# Antibody Fv variants against a Bacillaceae heavy-metal-associated domain-containing protein

The target is a heavy-metal-associated domain-containing protein from Bacillaceae.

Target sequence: MLTHKLSIQNIQEEDEKKIREALYDVWGVRDVELNTETGEATISYNEQSGSIQDFQQAIIDLGYEANKLEE

Starting Fv, numbered sequentially along each chain: VH: QVQLVQSGAEVKKPGSSVKVSCKASGGTFSNVIISWVRQAPGQGLEYLGYIRPDLDTTNYNEKFKGRVTITADKSTSTAYMELSSLRSEDTAVYYCARFPVVPTGTTPLGVVWGQGTMVTVSS VL: DVVMTQSPLSLPVTLGQPASISCRSSQSFSEESIYHKLNWFQQRPGQSPRRLIYKISTRDSGVPDRFSGSGSGTDFTLKISRVEAEDVGVYYCMQLFQDPFTFGQGTKLEIK

Modelled complex:
């Protein structure tokens, strides 16, 4: 069980639900915390099946930019 | 369109091993999970474990006491499940199934199942 | 392990009538977490399983709209509004939240 953070650019409060759903749909994700004011997402996941690149891809697929934050 | 083609039926003696292959055609092993599931005759589905080929990571059901080994060869888009120390209760159809890691977006893949491989363990 | 308990285990249904299959988990998870990880599968006689529903209520591609899913907490339901001959088979719920992933025992749907 690992935790990683992403910075998601240009999100608004109305975007929160779709972003959370996209992240939760990724294989191995257990918990998602999203701060819409800072754009910071904190993702808890099973490291045997998930990676930070998967979470970025889910966000990119929605049309947002996402940057990895150091742990 | 992706298909999973499994190796043919096998008859094995107790104490031996079996290795079942699962080849993906029409797609890649990128960003997928390959799961193995078995079904004893007249029984329900039982999850054995999975591999994520692009991370080379595995997860196993502890019930099998380390008897199961799941591997993948990305260059041939083929996954393998080996079950050792076979017992008569291991007689089942063994399925592979491909789950997408990221199921949403513009390139989502659905869940795809292989045709199943009958493994019969008898003395 | 999370035990998924289905009822009924055998479901004879008259053609054209509704069918309902229940699935109950032995553990409670946050509604948001289990929402994303609760699936339903159909296995027709002699065939491999096929996913019908994911995220409790989302139909997979190509699944007829007579199939619907619902539920929350520990209780989940698959419904078929009008059973057709092609619906004969065994239906499984599956949880993908906690290792090892587990299926319900299956519900065998038959036309009576």
């Amino acid at each position: 069980m690992l935790t990683h953070k992403l910075s998601i650019q240009n999100i608004q409060e109305e975007d929160e639900k779709k972003i959370r759903e996209a992240l939760y749909d990724v294989w191995g994700v257990r918990d998602v915390e999203l701060n819409t004011e800072t754009g910071e997402a904190t993702i808890s996941y099973n490291e045997q099946s998930g990676s930070i690149q998967d979470f970025q891809q889910a966000i990119i697929d929605l049309g947002y930019e996402a940057n990895k934050l150091e742990e | 369109q992706v298909q999973l083609v499994q190796s043919g039926a096998e008859v094995k003696k107790p104490g031996s091993s079996v290795k079942v292959s699962c080849k993906a055609s029409g797609g890649t092993f990128s960003n997928v999970i390959i799961s193995w599931v078995r079904q004893a005759p007249g029984q329900g589905l039982e999850y054995l474990g999975y591999i994520r080929p692009d991370l080379d990571t595995t997860n196993y059901n502890e019930k099998f006491k380390g008897r199961v080994t799941i591997t993948a060869d990305k260059s041939t888009s083929t996954a393998y499940m080996e079950l050792s120390s076979l017992r008569s209760e291991d007689t089942a159809v063994y399925y592979c199934a491909r789950f997408p890691v990221v199921p949403t977006g513009t390139t989502p893949l659905g869940v795809v199942w292989g045709q199943g491989t009958m493994v019969t363990v008898s003395s | 392990d999370v035990v998924m308990t289905q009822s009924p285990l055998s479901l004879p249904v008259t053609l054209g009538q509704p069918a309902s299959i229940s699935c109950r988990s032995s553990q409670s998870f946050s509604e948001e977490s289990i929402y994303h990880k609760l699936n339903w599968f159909q296995q027709r006689p002699g065939q491999s399983p096929r996913r019908l529903i994911y995220k409790i209520s989302t139909r997979d591609s190509g699944v007829p709209d007579r199939f619907s899913g619902s539920g929350s907490g520990t209780d989940f339901t698959l419904k078929i509004s009008r059973v057709e001959a092609e619906d004969v088979g065994v239906y499984y719920c599956m949880q993908l939240f906690q290792d090892p992933f587990t299926f319900g025992q299956g519900t065998k749907l038959e036309i009576k």

All structures here are predicted, and every binding outcome is computed from them rather than measured.

## Heavy-chain Arg52→Thr and Pro100→Leu

In the starting Fv, our first template, heavy-chain Arg52 forms a salt bridge with target Asp54 and hydrogen-bonds to the backbone of target Ser49, while heavy-chain Pro100 grazes target Trp27. With both mutated, predicted affinity is about the same.

Thr52 gives up those bonds but reaches the backbone of target Gln48. Heavy-chain Leu55 also meets target Gly50, and light-chain Asp99 pairs with target Arg30, so gains may offset losses. Leu100 stays peripheral.

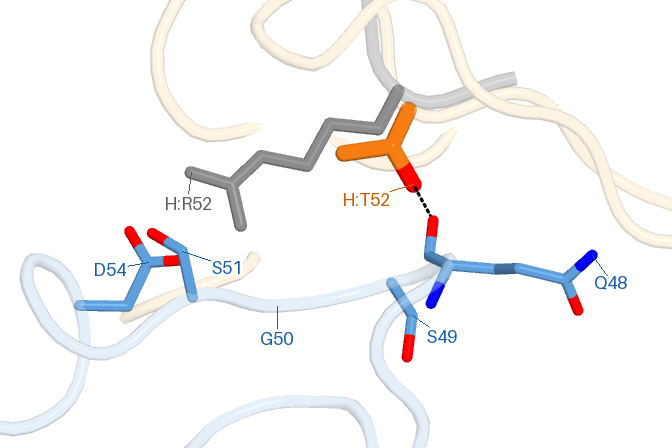
Heavy-chain Arg52→Thr, with the old side chain gray, the new one orange, and target residues including Gln48, Ser49 and Asp54 blue. Throughout, dashed lines are the polar contacts of just the one model drawn; a bond that most other predictions lack is treated as absent in the text.

## Light-chain Leu96→Ser

Light-chain Leu96 rests against target Trp27. The serine variant performs much like the template in silico. Its shorter side chain hardly reaches the indole, which suggests that this particular packing is dispensable.

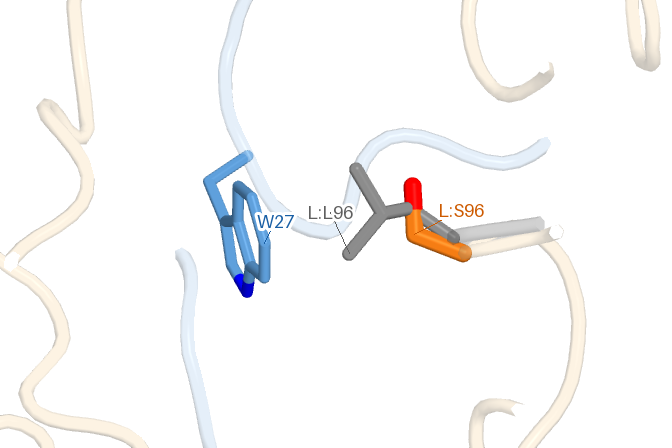
Light-chain Leu96→Ser beside target Trp27.

## Heavy-chain Thr58→Ser

Heavy-chain Thr58 hydrogen-bonds through its backbone to target Gln48. Serine makes no appreciable difference to predicted binding. Only a glancing contact remains, perhaps tolerated because neighboring CDR-H2 residues also hold Gln48.

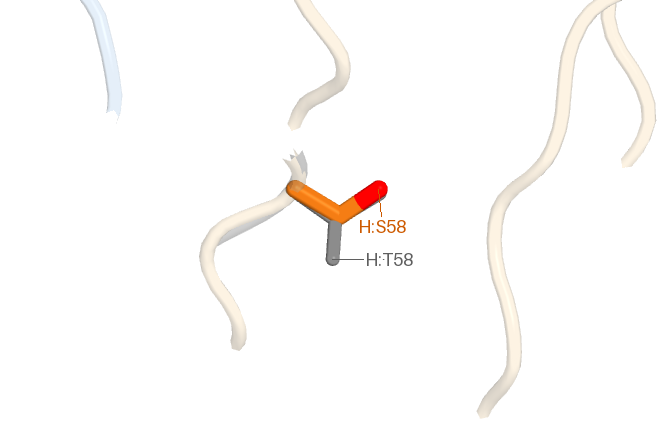
Close-up of heavy-chain Thr58→Ser.

## Light-chain Ser33→Asn

Light-chain Ser33, in CDR-L1, hydrogen-bonds to the backbone of target Arg30, a strand residue. Predicted affinity holds steady with asparagine. The bond gives way to faint contacts with target Tyr24, Val29 and Arg30, so it seems inessential.

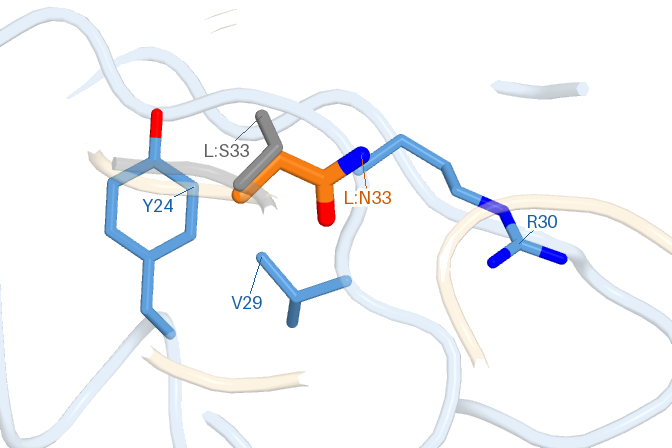
Light-chain Ser33→Asn with target Tyr24, Val29 and Arg30.

## Heavy-chain Thr104→Glu

Heavy-chain Thr104, in CDR-H3, just brushes target Asp61. The glutamate variant is predicted to bind about as well as the template. Glu104 makes no lasting target contact, which may spare it repulsion from Asp61. Elsewhere, heavy-chain Pro103 meets target Val26 and light-chain Asp99 pairs with target Arg30, without evident benefit.

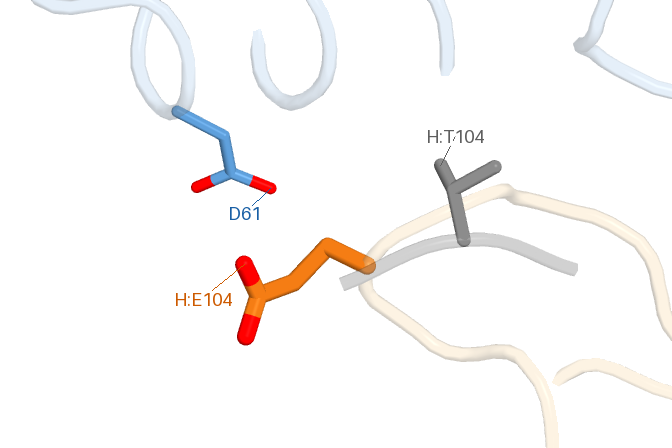
Heavy-chain Thr104→Glu near target Asp61, with the old binder superimposed on the new pose.

## Heavy-chain Val102→Arg

Heavy-chain Val102, also in CDR-H3, lies against target Val26 and the helical residues Asp54 and Ala58. The arginine variant is predicted to bind better and becomes the template.

Arg102 keeps the contacts with Val26 and Ala58 and trades Asp54 for target Gln57. Light-chain Asp99 gains a salt bridge to target Arg30, while heavy-chain Arg52 loses its packing against target Ser49. That bridge also appears in neutral variants, so the likelier explanation is arginine itself: its aliphatic stem can pack while its charge complements an acidic helix.

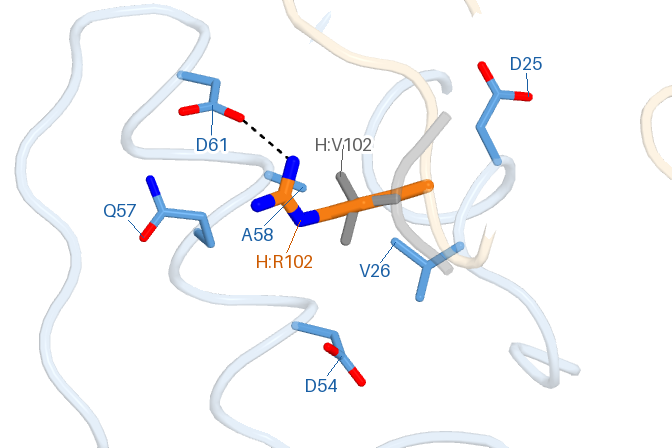
Heavy-chain Val102→Arg among target Val26, Asp54, Gln57, Ala58 and Asp61.

## Light-chain Ser33→Thr

Light-chain Ser33 still bonds to the backbone of target Arg30. Threonine leaves predicted affinity essentially unchanged. It makes the same hydrogen bond, and its extra methyl apparently adds little.

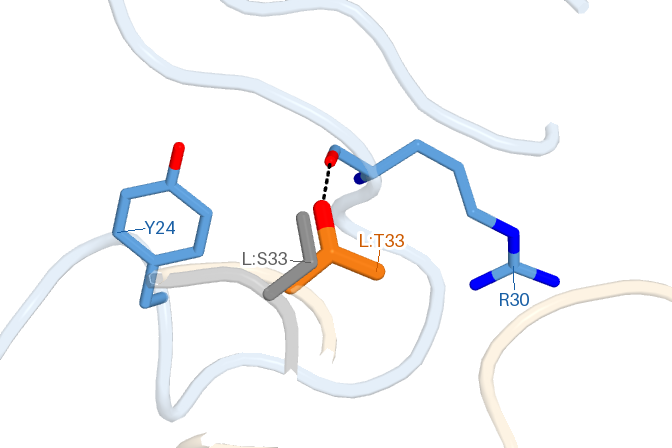
Light-chain Ser33→Thr with target Tyr24 and Arg30.

## Heavy-chain Asn59→Asp and light-chain Ser33→Leu

Heavy-chain Asn59 hydrogen-bonds to target Gln48, and light-chain Ser33 to the backbone of target Arg30. Together, the mutations are predicted to stabilize the complex, and both enter the template.

Asp59 now hydrogen-bonds to target Asn46 while leaning on Gln48, and Leu33 settles against target Tyr24, Val29 and Arg30. Heavy-chain Tyr50 also bonds to Asn46, and heavy-chain Arg52 regains its packing against target Ser49. Leucine may fill a patch that the polar residues cover poorly, and aspartate may organize the bonds around Asn46. Neither is tested alone, so the credit cannot be divided.

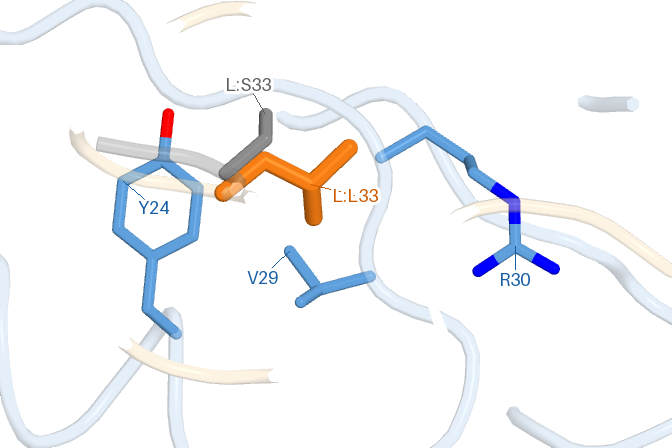
Light-chain Ser33→Leu with target Tyr24, Val29 and Arg30.

## Heavy-chain Leu109→Phe and light-chain Gln98→Glu

Heavy-chain Leu109 has no persistent target contact, and light-chain Gln98 only skims target Arg30. In silico, the double variant is level with the template. Phe109 just reaches target Asp25, and Glu98 forms no salt bridge with Arg30, so both probably sit too far out to matter.

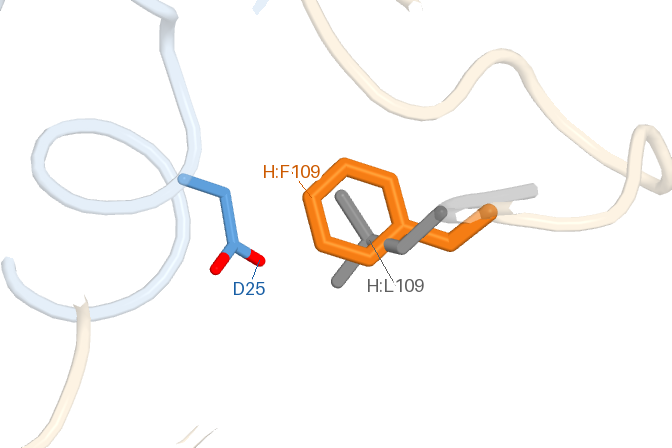
Heavy-chain Leu109→Phe near target Asp25.

## Light-chain Tyr35→Arg

Light-chain Tyr35 does not consistently engage the target. With arginine, predicted binding stays about where it was. Arg35 does form a salt bridge with target Glu21, and light-chain Lys55 gains packing against target Asp25. The cost of desolvating the new ion pair may cancel its attraction.

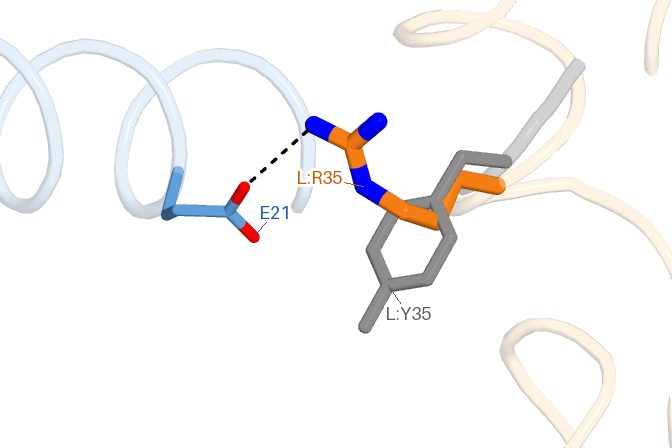
Light-chain Tyr35→Arg beside target Glu21.

## Heavy-chain Gly105→Arg

Heavy-chain Gly105 sits in CDR-H3 without a regular target partner. Arginine neither raises nor lowers predicted affinity appreciably. It finds no partner either, which probably explains the result, although heavy-chain Val101 picks up contact with target Asp54.

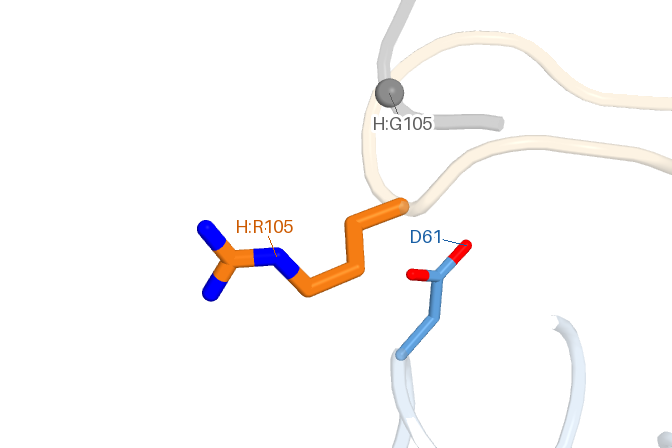
Heavy-chain Gly105→Arg with target Asp61.

## Light-chain Phe97→Asp

Light-chain Phe97, in CDR-L3, hydrogen-bonds through its backbone to target Arg30. The aspartate variant underperforms in silico, so the template keeps phenylalanine.

Despite its complementary charge, Asp97 scarcely contacts Arg30. Light-chain Glu32 and Leu33 lose their packing against target Tyr24, as does heavy-chain Ile33 against target Ser49. New contacts from light-chain Tyr35 to target Arg20 and Tyr24 apparently fail to compensate. The aromatic ring may help position the surrounding loops.

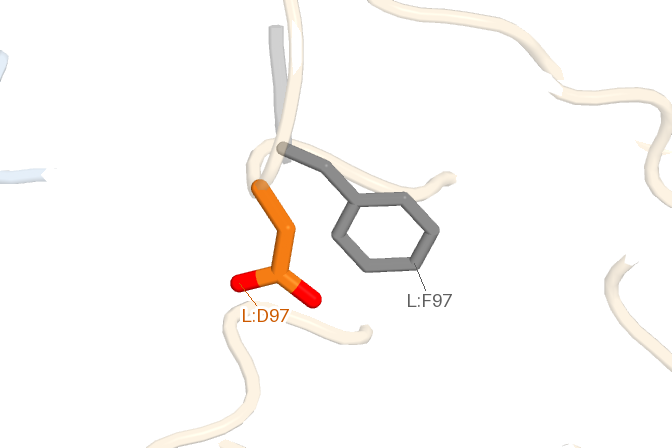
Close-up of light-chain Phe97→Asp.

## Light-chain Tyr35→His

Light-chain Tyr35 lacks a stable target contact in the template. The histidine variant is predicted to bind comparably. His35 is just as disengaged, consistent with a tolerant position at the rim.

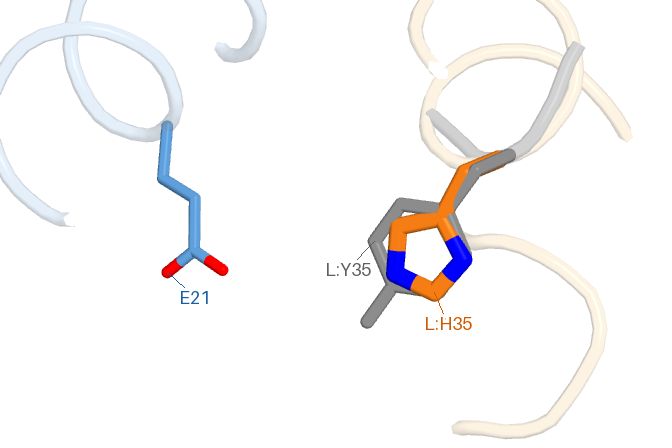
Light-chain Tyr35→His near target Glu21.

## Heavy-chain Gly105→Pro

Heavy-chain Gly105 offers the target no sustained contact. Proline has little effect on the predicted stability of the complex. It merely brushes target Asp61, and the loop seems to accept the stiffer backbone without profiting from it.

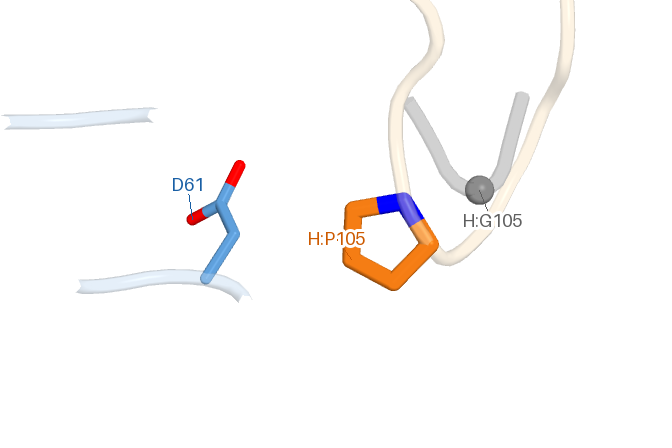
Heavy-chain Gly105→Pro near target Asp61.

## Light-chain Phe101→Pro

Light-chain Phe101, in CDR-L3, presses against target Trp27. Predicted affinity is higher with proline, and the mutation is kept.

Pro101 makes only slight contact with Trp27, so its own contacts do not explain the gain. Elsewhere, heavy-chain Tyr50 now packs against target Gln48, and light-chain Lys37 hydrogen-bonds to the Trp27 backbone, though it also approaches the like-charged target Arg30. A smaller, more rigid residue may let the target seat more favorably between the chains.

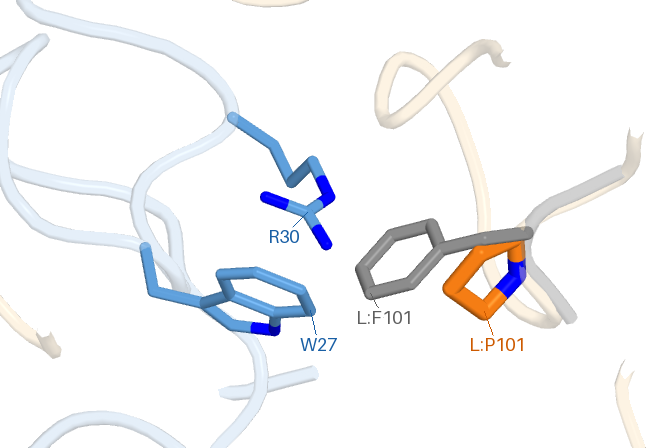
Light-chain Phe101→Pro with target Trp27 and Arg30.

## The resulting design and what the target wants

The best design combines heavy-chain Asn59→Asp and Val102→Arg with light-chain Ser33→Leu and Phe101→Pro. It is predicted to bind far better than the starting Fv, and its interface is modelled with confidence.

Final sequence: VH: QVQLVQSGAEVKKPGSSVKVSCKASGGTFSNVIISWVRQAPGQGLEYLGYIRPDLDTTDYNEKFKGRVTITADKSTSTAYMELSSLRSEDTAVYYCARFPVRPTGTTPLGVVWGQGTMVTVSS VL: DVVMTQSPLSLPVTLGQPASISCRSSQSFSEELIYHKLNWFQQRPGQSPRRLIYKISTRDSGVPDRFSGSGSGTDFTLKISRVEAEDVGVYYCMQLFQDPPTFGQGTKLEIK

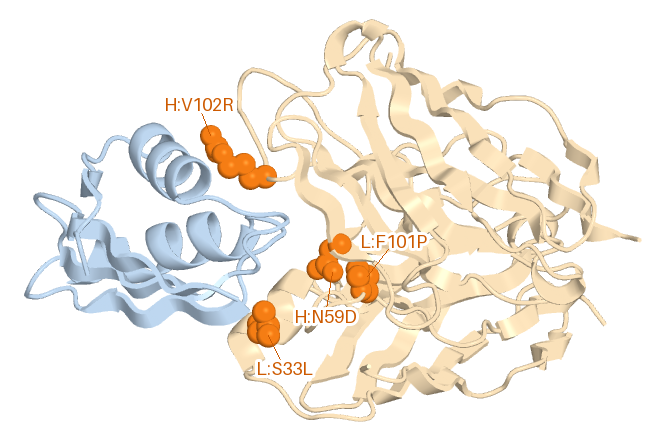
The final complex, with the target pale blue, the binder pale orange, and side chains that differ from the start as orange spheres.

The predictions favor a hydrophobic seat for target Trp27, built here from heavy-chain Ile33 and Phe99 and the replaceable light-chain Leu96. Heavy-chain Val101 and light-chain Lys37 hydrogen-bond to that tryptophan's backbone. The target loop from Asn46 to Ser49 is met by hydrogen-bonding side chains: heavy-chain Tyr50, Arg52, Thr57 and Asp59.

At heavy-chain 102 they favor a long, basic residue, and in the final model Arg102 both packs and forms a salt bridge with target Asp61. They also favor hydrophobic light-chain Leu33 against target Tyr24, at least alongside heavy-chain Asp59, and a compact proline at light-chain 101. Light-chain Glu32, Lys55 and Asp99 supply opposite charges for target Arg20, Asp25 and Arg30, respectively.

The change to avoid is aspartate in place of the aromatic light-chain Phe97. Extra charges at the rim, at light-chain 35 or heavy-chain 104 and 105, bring no predicted advantage, even when a salt bridge forms.